User: How does a small helical protein grip a surface where acidic side chains, which are costly to strip of water, lie beside exposed strands and aromatic loops? The target is the glycine cleavage system transcriptional repressor from Vibrionaceae, and the binder is a 67-residue minibinder.

Target: MKHLVITVIGQDRPGLVEQLSEAIYQNHGNWLSSSLSKLAGQFAGILHVEVASQHIVVLRKALEQIDALQIQIVEEQHSTPPVSALHACCITGNDRPGIVKEVTTLLSQLNVNINKLKTEAHSAPNWGYPIFTAHFELELPTNLELETLQEELESLADDLNVDFDEDLIAS

Starting binder: SPERQRQLDEALERLFEKFAARGTGVSHSFRQDFREELPEILRKYGAEEMYKDYLMYLWNRLIAAAQ

This is the structural model for those sequences.
Amino acid sequence: MKHLVITVIGQDRPGLVEQLSEAIYQNHGNWLSSSLSKLAGQFAGILHVEVASQHIVVLRKALEQIDALQIQIVEEQHSTPPVSALHACCITGNDRPGIVKEVTTLLSQLNVNINKLKTEAHSAPNWGYPIFTAHFELELPTNLELETLQEELESLADDLNVDFDEDLIAS
Amino acid sequence: SPERQRQLDEALERLFEKFAARGTGVSHSFRQDFREELPEILRKYGAEEMYKDYLMYLWNRLIAAAQ
Repeated sequence: MKHLVITVIGQDRPGLVEQLSEAIYQNHGNWLSSSLSKLAGQFAGILHVEVASQHIVVLRKALEQIDALQIQIVEEQHSTPPVSALHACCITGNDRPGIVKEVTTLLSQLNVNINKLKTEAHSAPNWGYPIFTAHFELELPTNLELETLQEELESLADDLNVDFDEDLIAS
Repeated sequence: SPERQRQLDEALERLFEKFAARGTGVSHSFRQDFREELPEILRKYGAEEMYKDYLMYLWNRLIAAAQ
């Protein structure tokens, strides 16, 4: 069995995931995992699919013929990495230009790997000021404590709050 | 309910006053204590889904009060 990593992007509309799943199923692929979203009118994401070597060409062609989507396919050349302990983190603050760059730059300097990142901004319902929120899944180097990471991140600005509590992150 | 909202507003104001009176500015221990207390108040009054909004409302007020 071979593993494919597939990226997709296109204008959002109903039935895109159904088209992907039909193409994969009919062409002998197994949909293993995925991260797919719509954002700013676009549908985009990444899929991990398993398929026997003799079916790769027909599956690739079927995926590439989906006119609604731009598709890129990479054959995985290494085994799936071992599962690492991941830390869920929510960063909240006043929204401003450059905040994502500041945060990700610090994470890079601390050798923290970002497994997932979802950001959004919304106006506070009762007060109207813009709130920035970033939901991270982080992989920390073994010698970095969560409290130290929290202190470093919050030192970027007085108005940044870092939470590791899953109940608070979900809110 | 309007009564539950009033009780929540009063509890949040008491929390603000407690931390504003400390006068120590924004430190790690200040942030840690604040983050432990706010969720409990919100949970008591069923307002957990508004955590980020209440967090930033109170936090911005505390920052302004420290200046």

Advisor: It has to replace that water with suitable polar partners while fitting the nonpolar patches. Every structure and outcome here is computed, and none is measured.

User: In the binder's second helix, Arg31 forms a salt bridge with target Glu154 and hydrogen bonds to the backbone of Ala157, Asp158 and Leu160. What does R31V do?

Advisor: The variant ranks far lower than the start, with no reliable bound pose. Valine is short and uncharged, so it probably leaves those target oxygens without a partner.

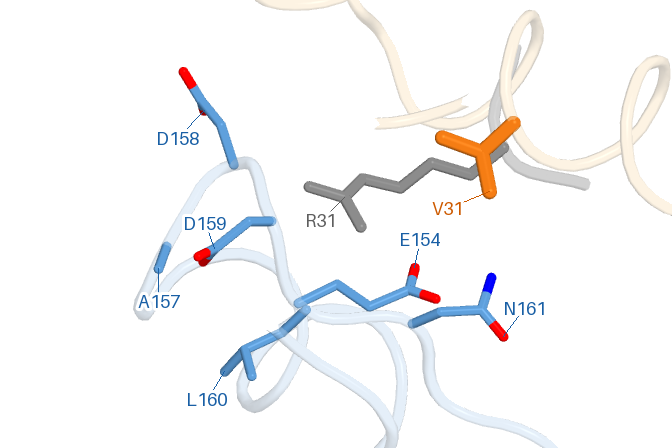
R31V, with the old side chain gray, the new one orange, and target residues including Glu154, Ala157 and Asp158 blue. Only one of the repeated predictions is pictured each time, with dashes for its possible hydrogen bonds; some don't hold up in repeat predictions, and the text doesn't count them.

User: Binder loop residue Glu48 only grazes target Ser171. What about E48S?

Advisor: Predicted binding is greatly reduced, and the binder's placement becomes uncertain. That faint contact does not explain so large a loss.

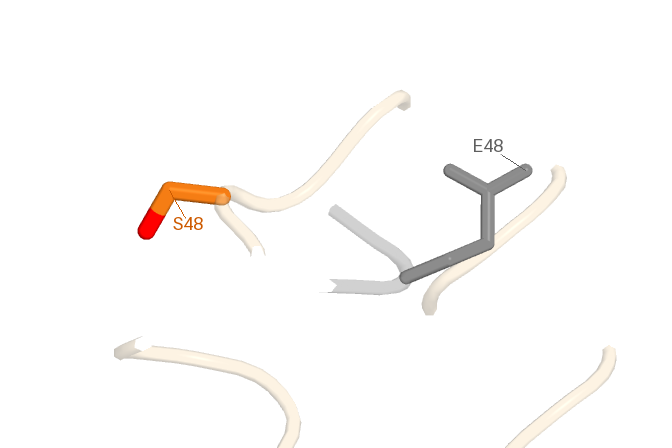
E48S laid onto the earlier pose, with no target residue close enough to draw.

User: Met56, in the binder's third helix, rests against target Thr92, Gly93, Tyr129 and Ile131. How does M56Q fare?

Advisor: It underperforms in silico and yields no trustworthy complex. Glutamine has similar reach, but its polar amide likely suits this patch less than methionine's greasy thioether.

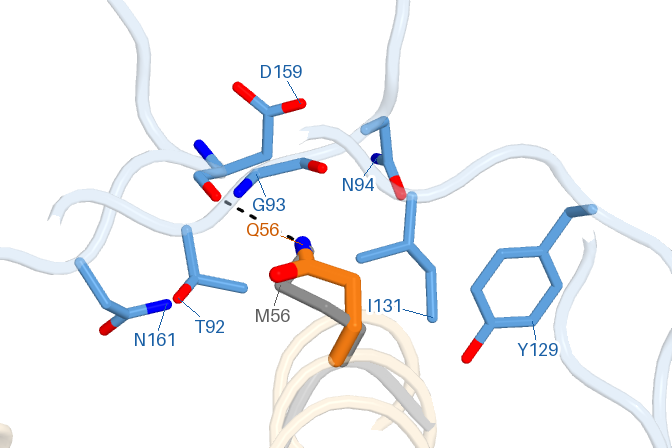
M56Q beside target Thr92, Gly93, Tyr129 and Ile131.

User: And M56W, against the same patch?

Advisor: The predicted effect is strongly negative, with no settled pose. Being hydrophobic appears insufficient: a rigid indole may not fit where a slender, flexible chain does.

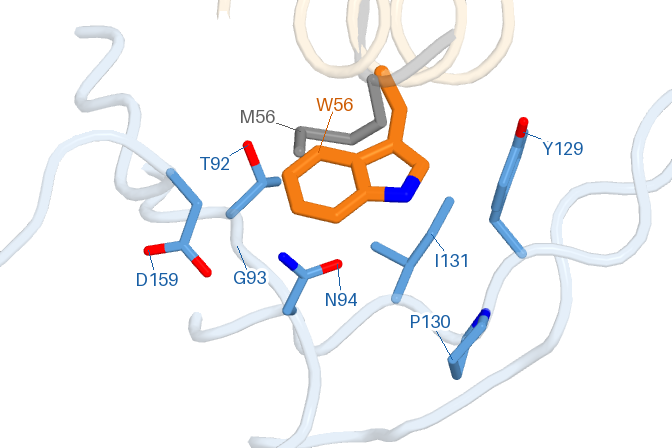
M56W with target Thr92, Gly93, Tyr129 and Ile131.

User: Next door, binder Leu55 lies against target Thr92 and Asn161. What happens with L55Y?

Advisor: This is a poorer predicted binder, with no dependable docking geometry. The longer phenol side chain may crowd the target's strands.

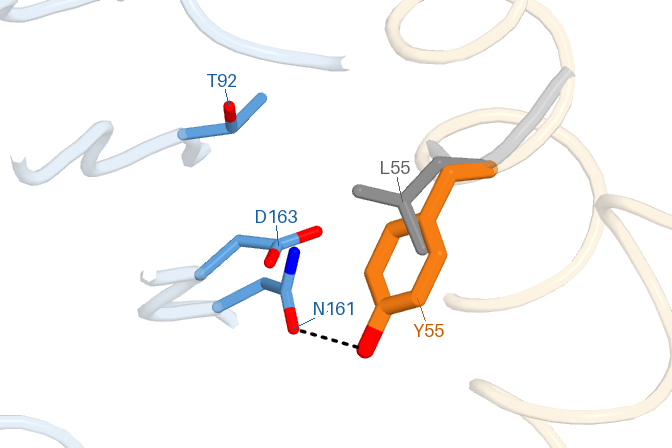
L55Y near target Thr92, Asn161 and Asp163.

User: What if R31L replaces the arginine that links target Glu154 and the neighboring loop?

Advisor: Predicted binding is reduced, and no clear pose emerges. Leucine costs less than valine, perhaps because it suits a helix better, but it also lacks charge and side-chain hydrogen bond donors.

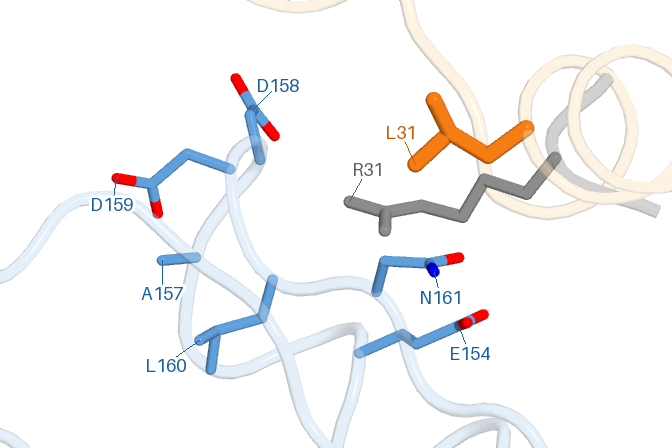
R31L beside target Glu154, Ala157, Asp158 and Leu160.

User: And R31E, facing those same groups?

Advisor: It underperforms badly in silico and cannot be placed with confidence. A carboxylate would probably repel target Glu154, and it cannot donate hydrogen bonds to backbone carbonyls.

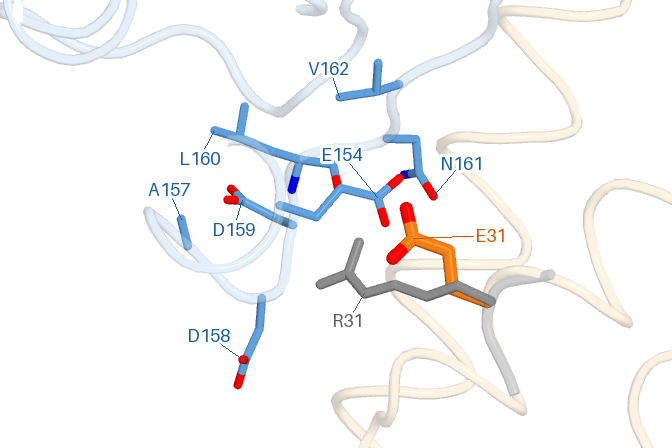
R31E laid onto the earlier pose, near target Glu154, Asp158 and Leu160.

User: Asn60, in the binder's third helix, hydrogen bonds to target Asn94. What does N60I do?

Advisor: The variant ranks lower, and its bound arrangement is unresolved. Isoleucine cannot reproduce the pairing between amides, which plausibly accounts for the loss.

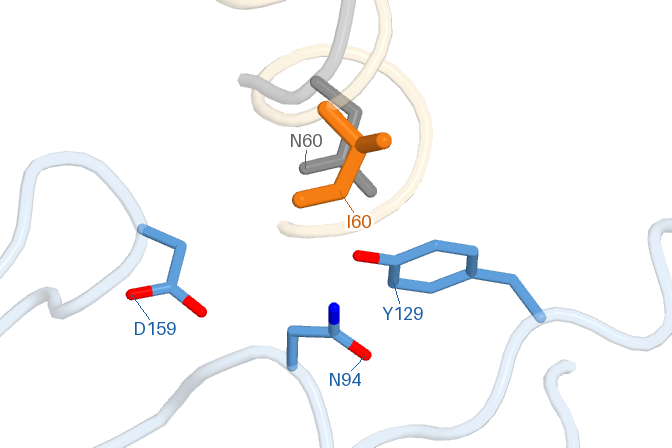
N60I with target Asn94, Tyr129 and Asp159.

User: On that helix, Trp59 hydrogen bonds to the backbone of target Asp158 and leans on Asp159 and Asn161. How about W59M?

Advisor: Predicted binding is improved, making this the best design so far, and W59M is carried forward. Met59 only brushes target Asp158 and Asn161, so the contacts do not explain the gain. Possibly a smaller, flexible side chain lets the helix settle more comfortably.

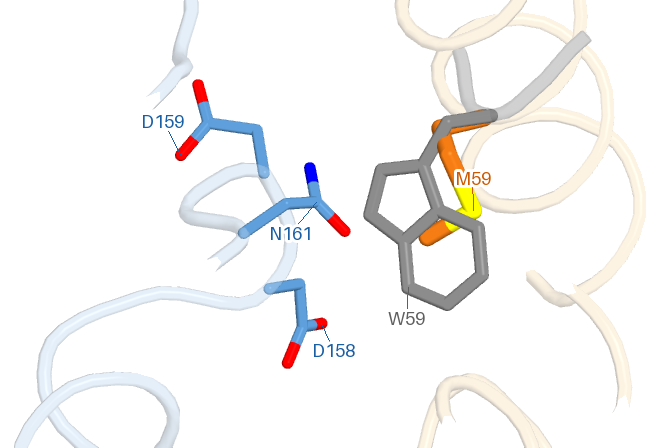
W59M beside target Asp158, Asp159 and Asn161.

User: In this design, Arg35 of the binder's second helix forms a salt bridge with target Glu154 and touches Asp163. What follows from R35M?

Advisor: It is a much poorer predicted binder, lacking a credible pose. Methionine keeps much of the length but loses the charge, which is probably what these acidic neighbors need.

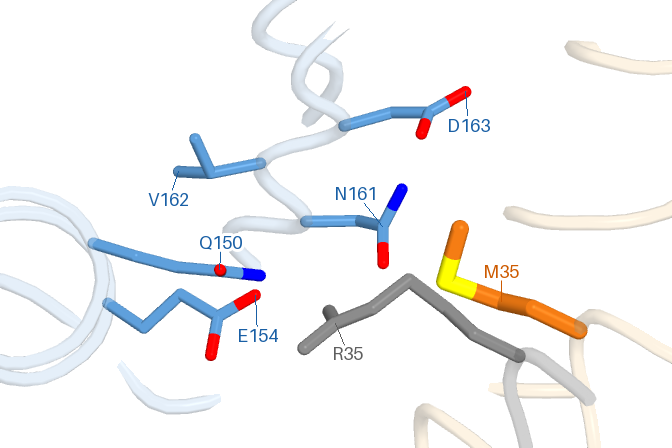
R35M near target Gln150, Glu154 and Asp163.

User: Binder loop residue Glu49 scarcely reaches target Ser171. What about E49L?

Advisor: Predicted binding is essentially unchanged, so the mutation is not kept. Leu49 is just as peripheral, and although binder Lys52 gains a hydrogen bond to the backbone of target Ile169, no clear benefit follows.

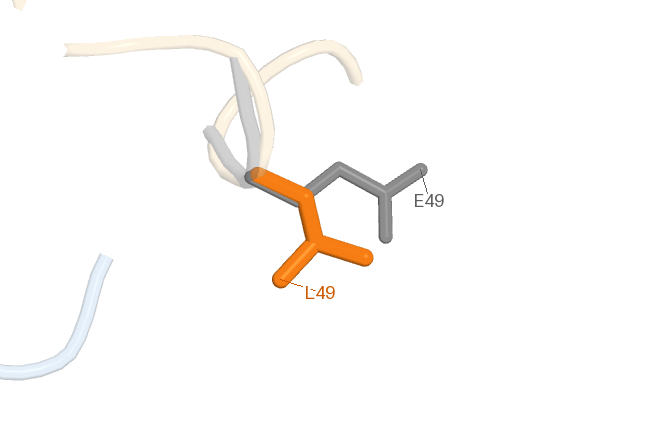
E49L, with no target residue near enough to show.

User: Val26, in another binder loop, lightly touches target Asp158. What does V26A change?

Advisor: The variant ranks about level, and valine stays. Alanine makes the same glancing contact, suggesting that the extra methyl groups contribute little here.

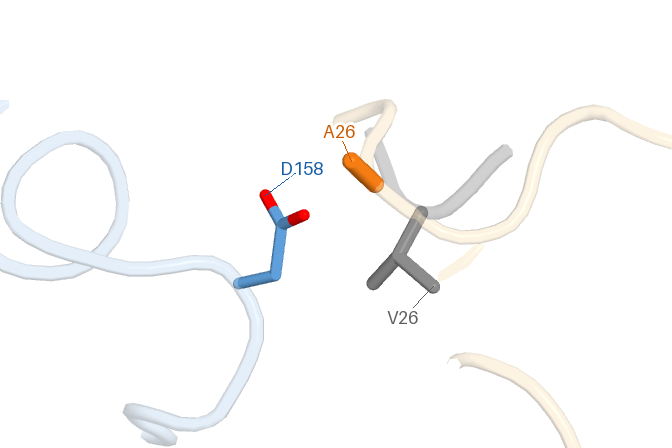
V26A beside target Asp158.

User: His28, in the binder's second helix, sits against target Gln150 and Glu151. How does H28Y do?

Advisor: The predicted effect is neutral, so histidine remains. Tyrosine keeps both contacts and adds a hydrogen bond to Gln150, which may merely replace one with water.

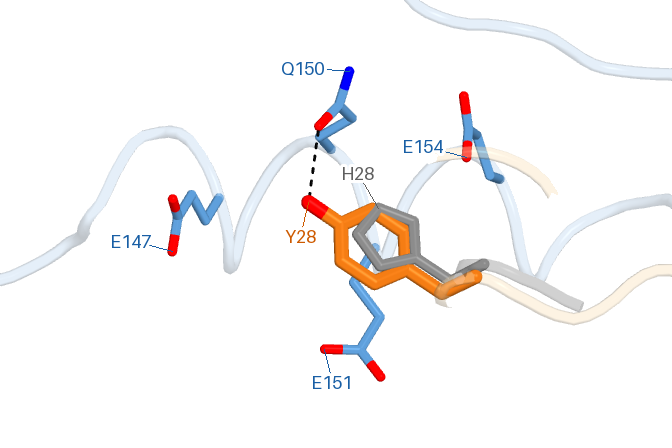
H28Y with target Glu147, Gln150, Glu151 and Glu154.

User: With W59M present, binder Met56 contacts target Thr92, Gly93, Asn94, Ile131 and Asp159. What does M56Q do in this setting?

Advisor: It again underperforms in silico. Gln56 lies against target Gly93, Asn94 and Ile131 and hydrogen bonds to the Asp159 backbone, but loses the packing with Thr92. The new bond probably fails to repay the cost of burying an amide.

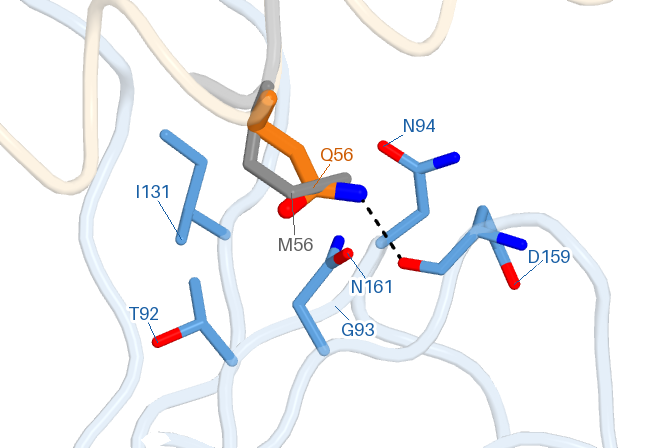
M56Q among target Thr92, Gly93, Asn94, Ile131 and Asp159.

User: Tyr57, in the binder's third helix, rests on target Trp127. What about Y57M?

Advisor: Predicted binding holds steady, and the mutation is not adopted. Methionine still covers Trp127, while binder Arg35 picks up contact with target Gln150. Nonpolar contact seems sufficient here, even without a ring.

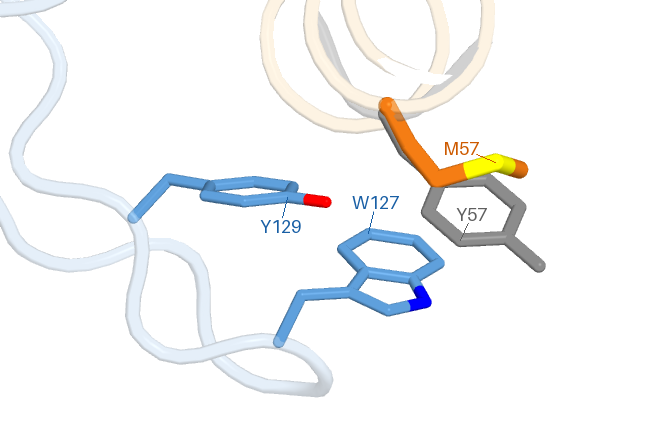
Y57M beside target Trp127 and Tyr129.

User: Lys52, on the same helix, lies across target Thr92 and Thr133 and hydrogen bonds to the Ser171 backbone. How does K52R compare?

Advisor: It ranks about the same, so lysine stays. Arginine keeps the threonine contacts and reaches target Cys90 but loses the backbone bond, perhaps an even trade.

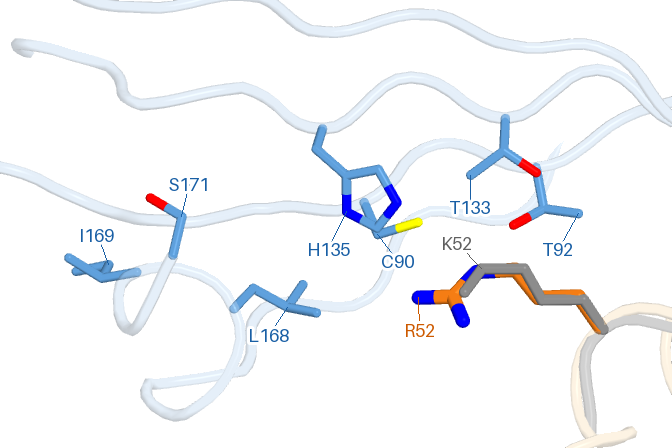
K52R near target Cys90, Thr92, Thr133 and Ser171.

User: What if H28R replaces the histidine resting against target Gln150 and Glu151?

Advisor: Predicted binding is about unchanged, and histidine is retained. Arg28 forms a salt bridge with Glu151 and binder Tyr51 gains contact with target Ile169, but binder Arg31 loses its hydrogen bond to the backbone of target Glu154. These shifts may cancel.

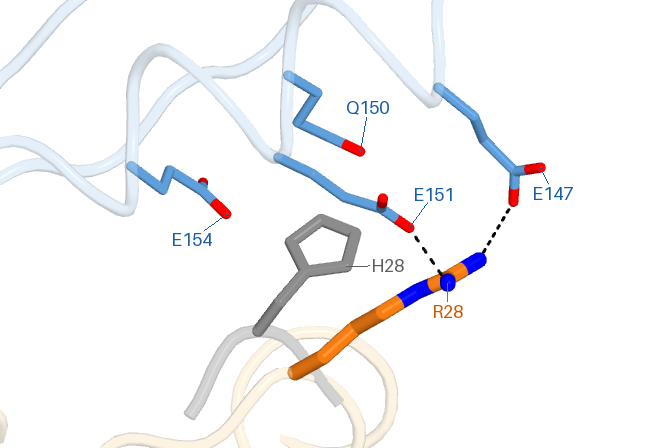
H28R with target Glu147, Gln150, Glu151 and Glu154.

User: Glu36, in the binder's second helix, has no lasting contact with the target. What does E36K do?

Advisor: It outperforms the best design so far in silico and is carried forward alongside W59M. Lys36 finds no consistent partner either, so direct contacts offer no explanation. Reversing the charge may improve longer-range attraction to the acidic target.

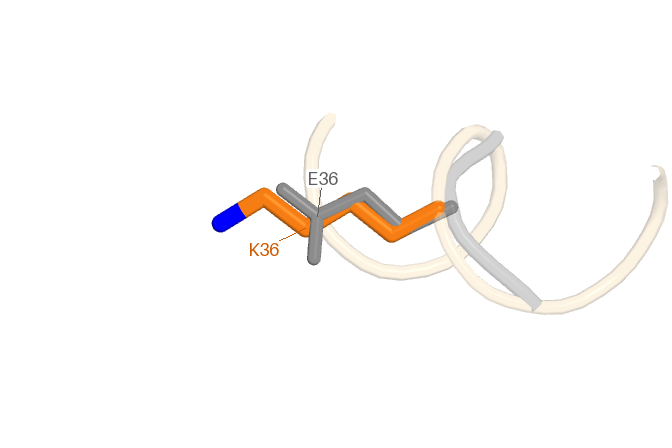
E36K, with no target residue within drawing distance.

User: Binder Arg31 now contacts target Glu154 and Asp158, forms a salt bridge with Glu154, and hydrogen bonds to the backbone of Glu154, Ala157, Asp158 and Leu160. What about R31K?

Advisor: The predicted effect is positive, and the mutation is kept. Lysine preserves the packing and backbone bonds without the salt bridge, and binder Val26 now settles against target Asp158. Its compact ammonium group may fit the cluster of carbonyls better. Together with valine, leucine and glutamate, this suggests that a positively charged donor matters more than the salt bridge itself.

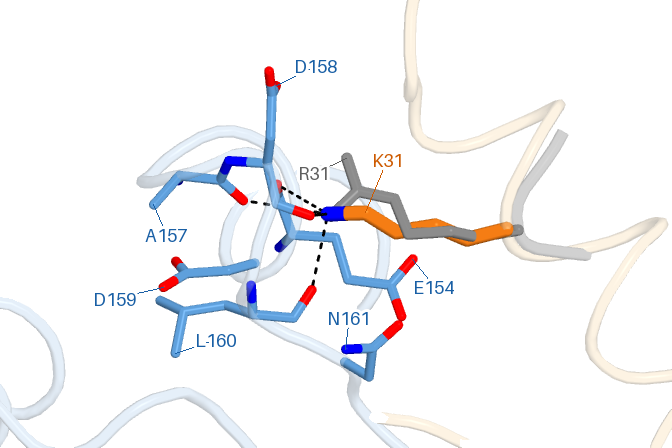
R31K beside target Glu154, Ala157, Asp158 and Leu160.

User: Which design is best overall, and what does this target want from a binder?

Advisor: The best carries R31K, E36K and W59M. It ranks far higher than the start, with a confidently predicted interface.

Final binder: SPERQRQLDEALERLFEKFAARGTGVSHSFKQDFRKELPEILRKYGAEEMYKDYLMYLMNRLIAAAQ

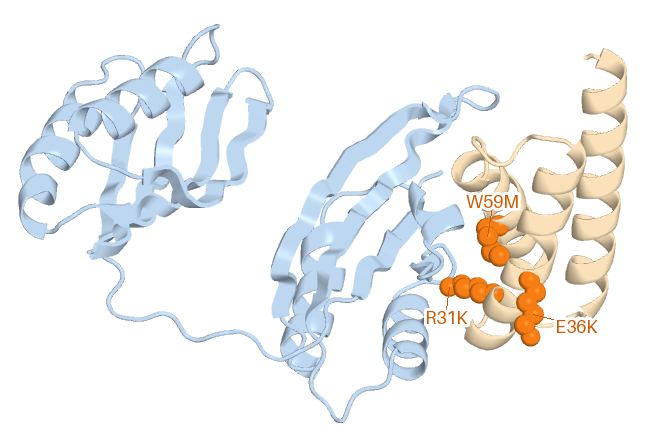
The whole final complex, with the target pale blue, the binder pale orange, and the side chains of R31K, E36K and W59M as orange spheres.

On the binder's second helix, the predictions favor positive charge: lysine at 31 for the backbone carbonyls around target Ala157, arginine at 35 for target Glu154, and lysine over glutamate at 36, even without direct contact.

On the third helix, they favor moderately sized nonpolar side chains, Leu55 and Met56, against the strand surface around target Thr92. They also favor Asn60 as a partner for target Asn94, and methionine over tryptophan at 59. Binder positions 26, 28, 49, 52 and 57 tolerate the substitutions examined, and an added hydrogen bond or salt bridge need not improve predicted binding.

They disfavor nonpolar or acidic residues at 31, loss of charge at 35, bulky rings at 55 or 56, a polar amide at 56, and isoleucine at 60. Serine in place of binder Glu48 is also strongly disfavored, for reasons the contacts leave open.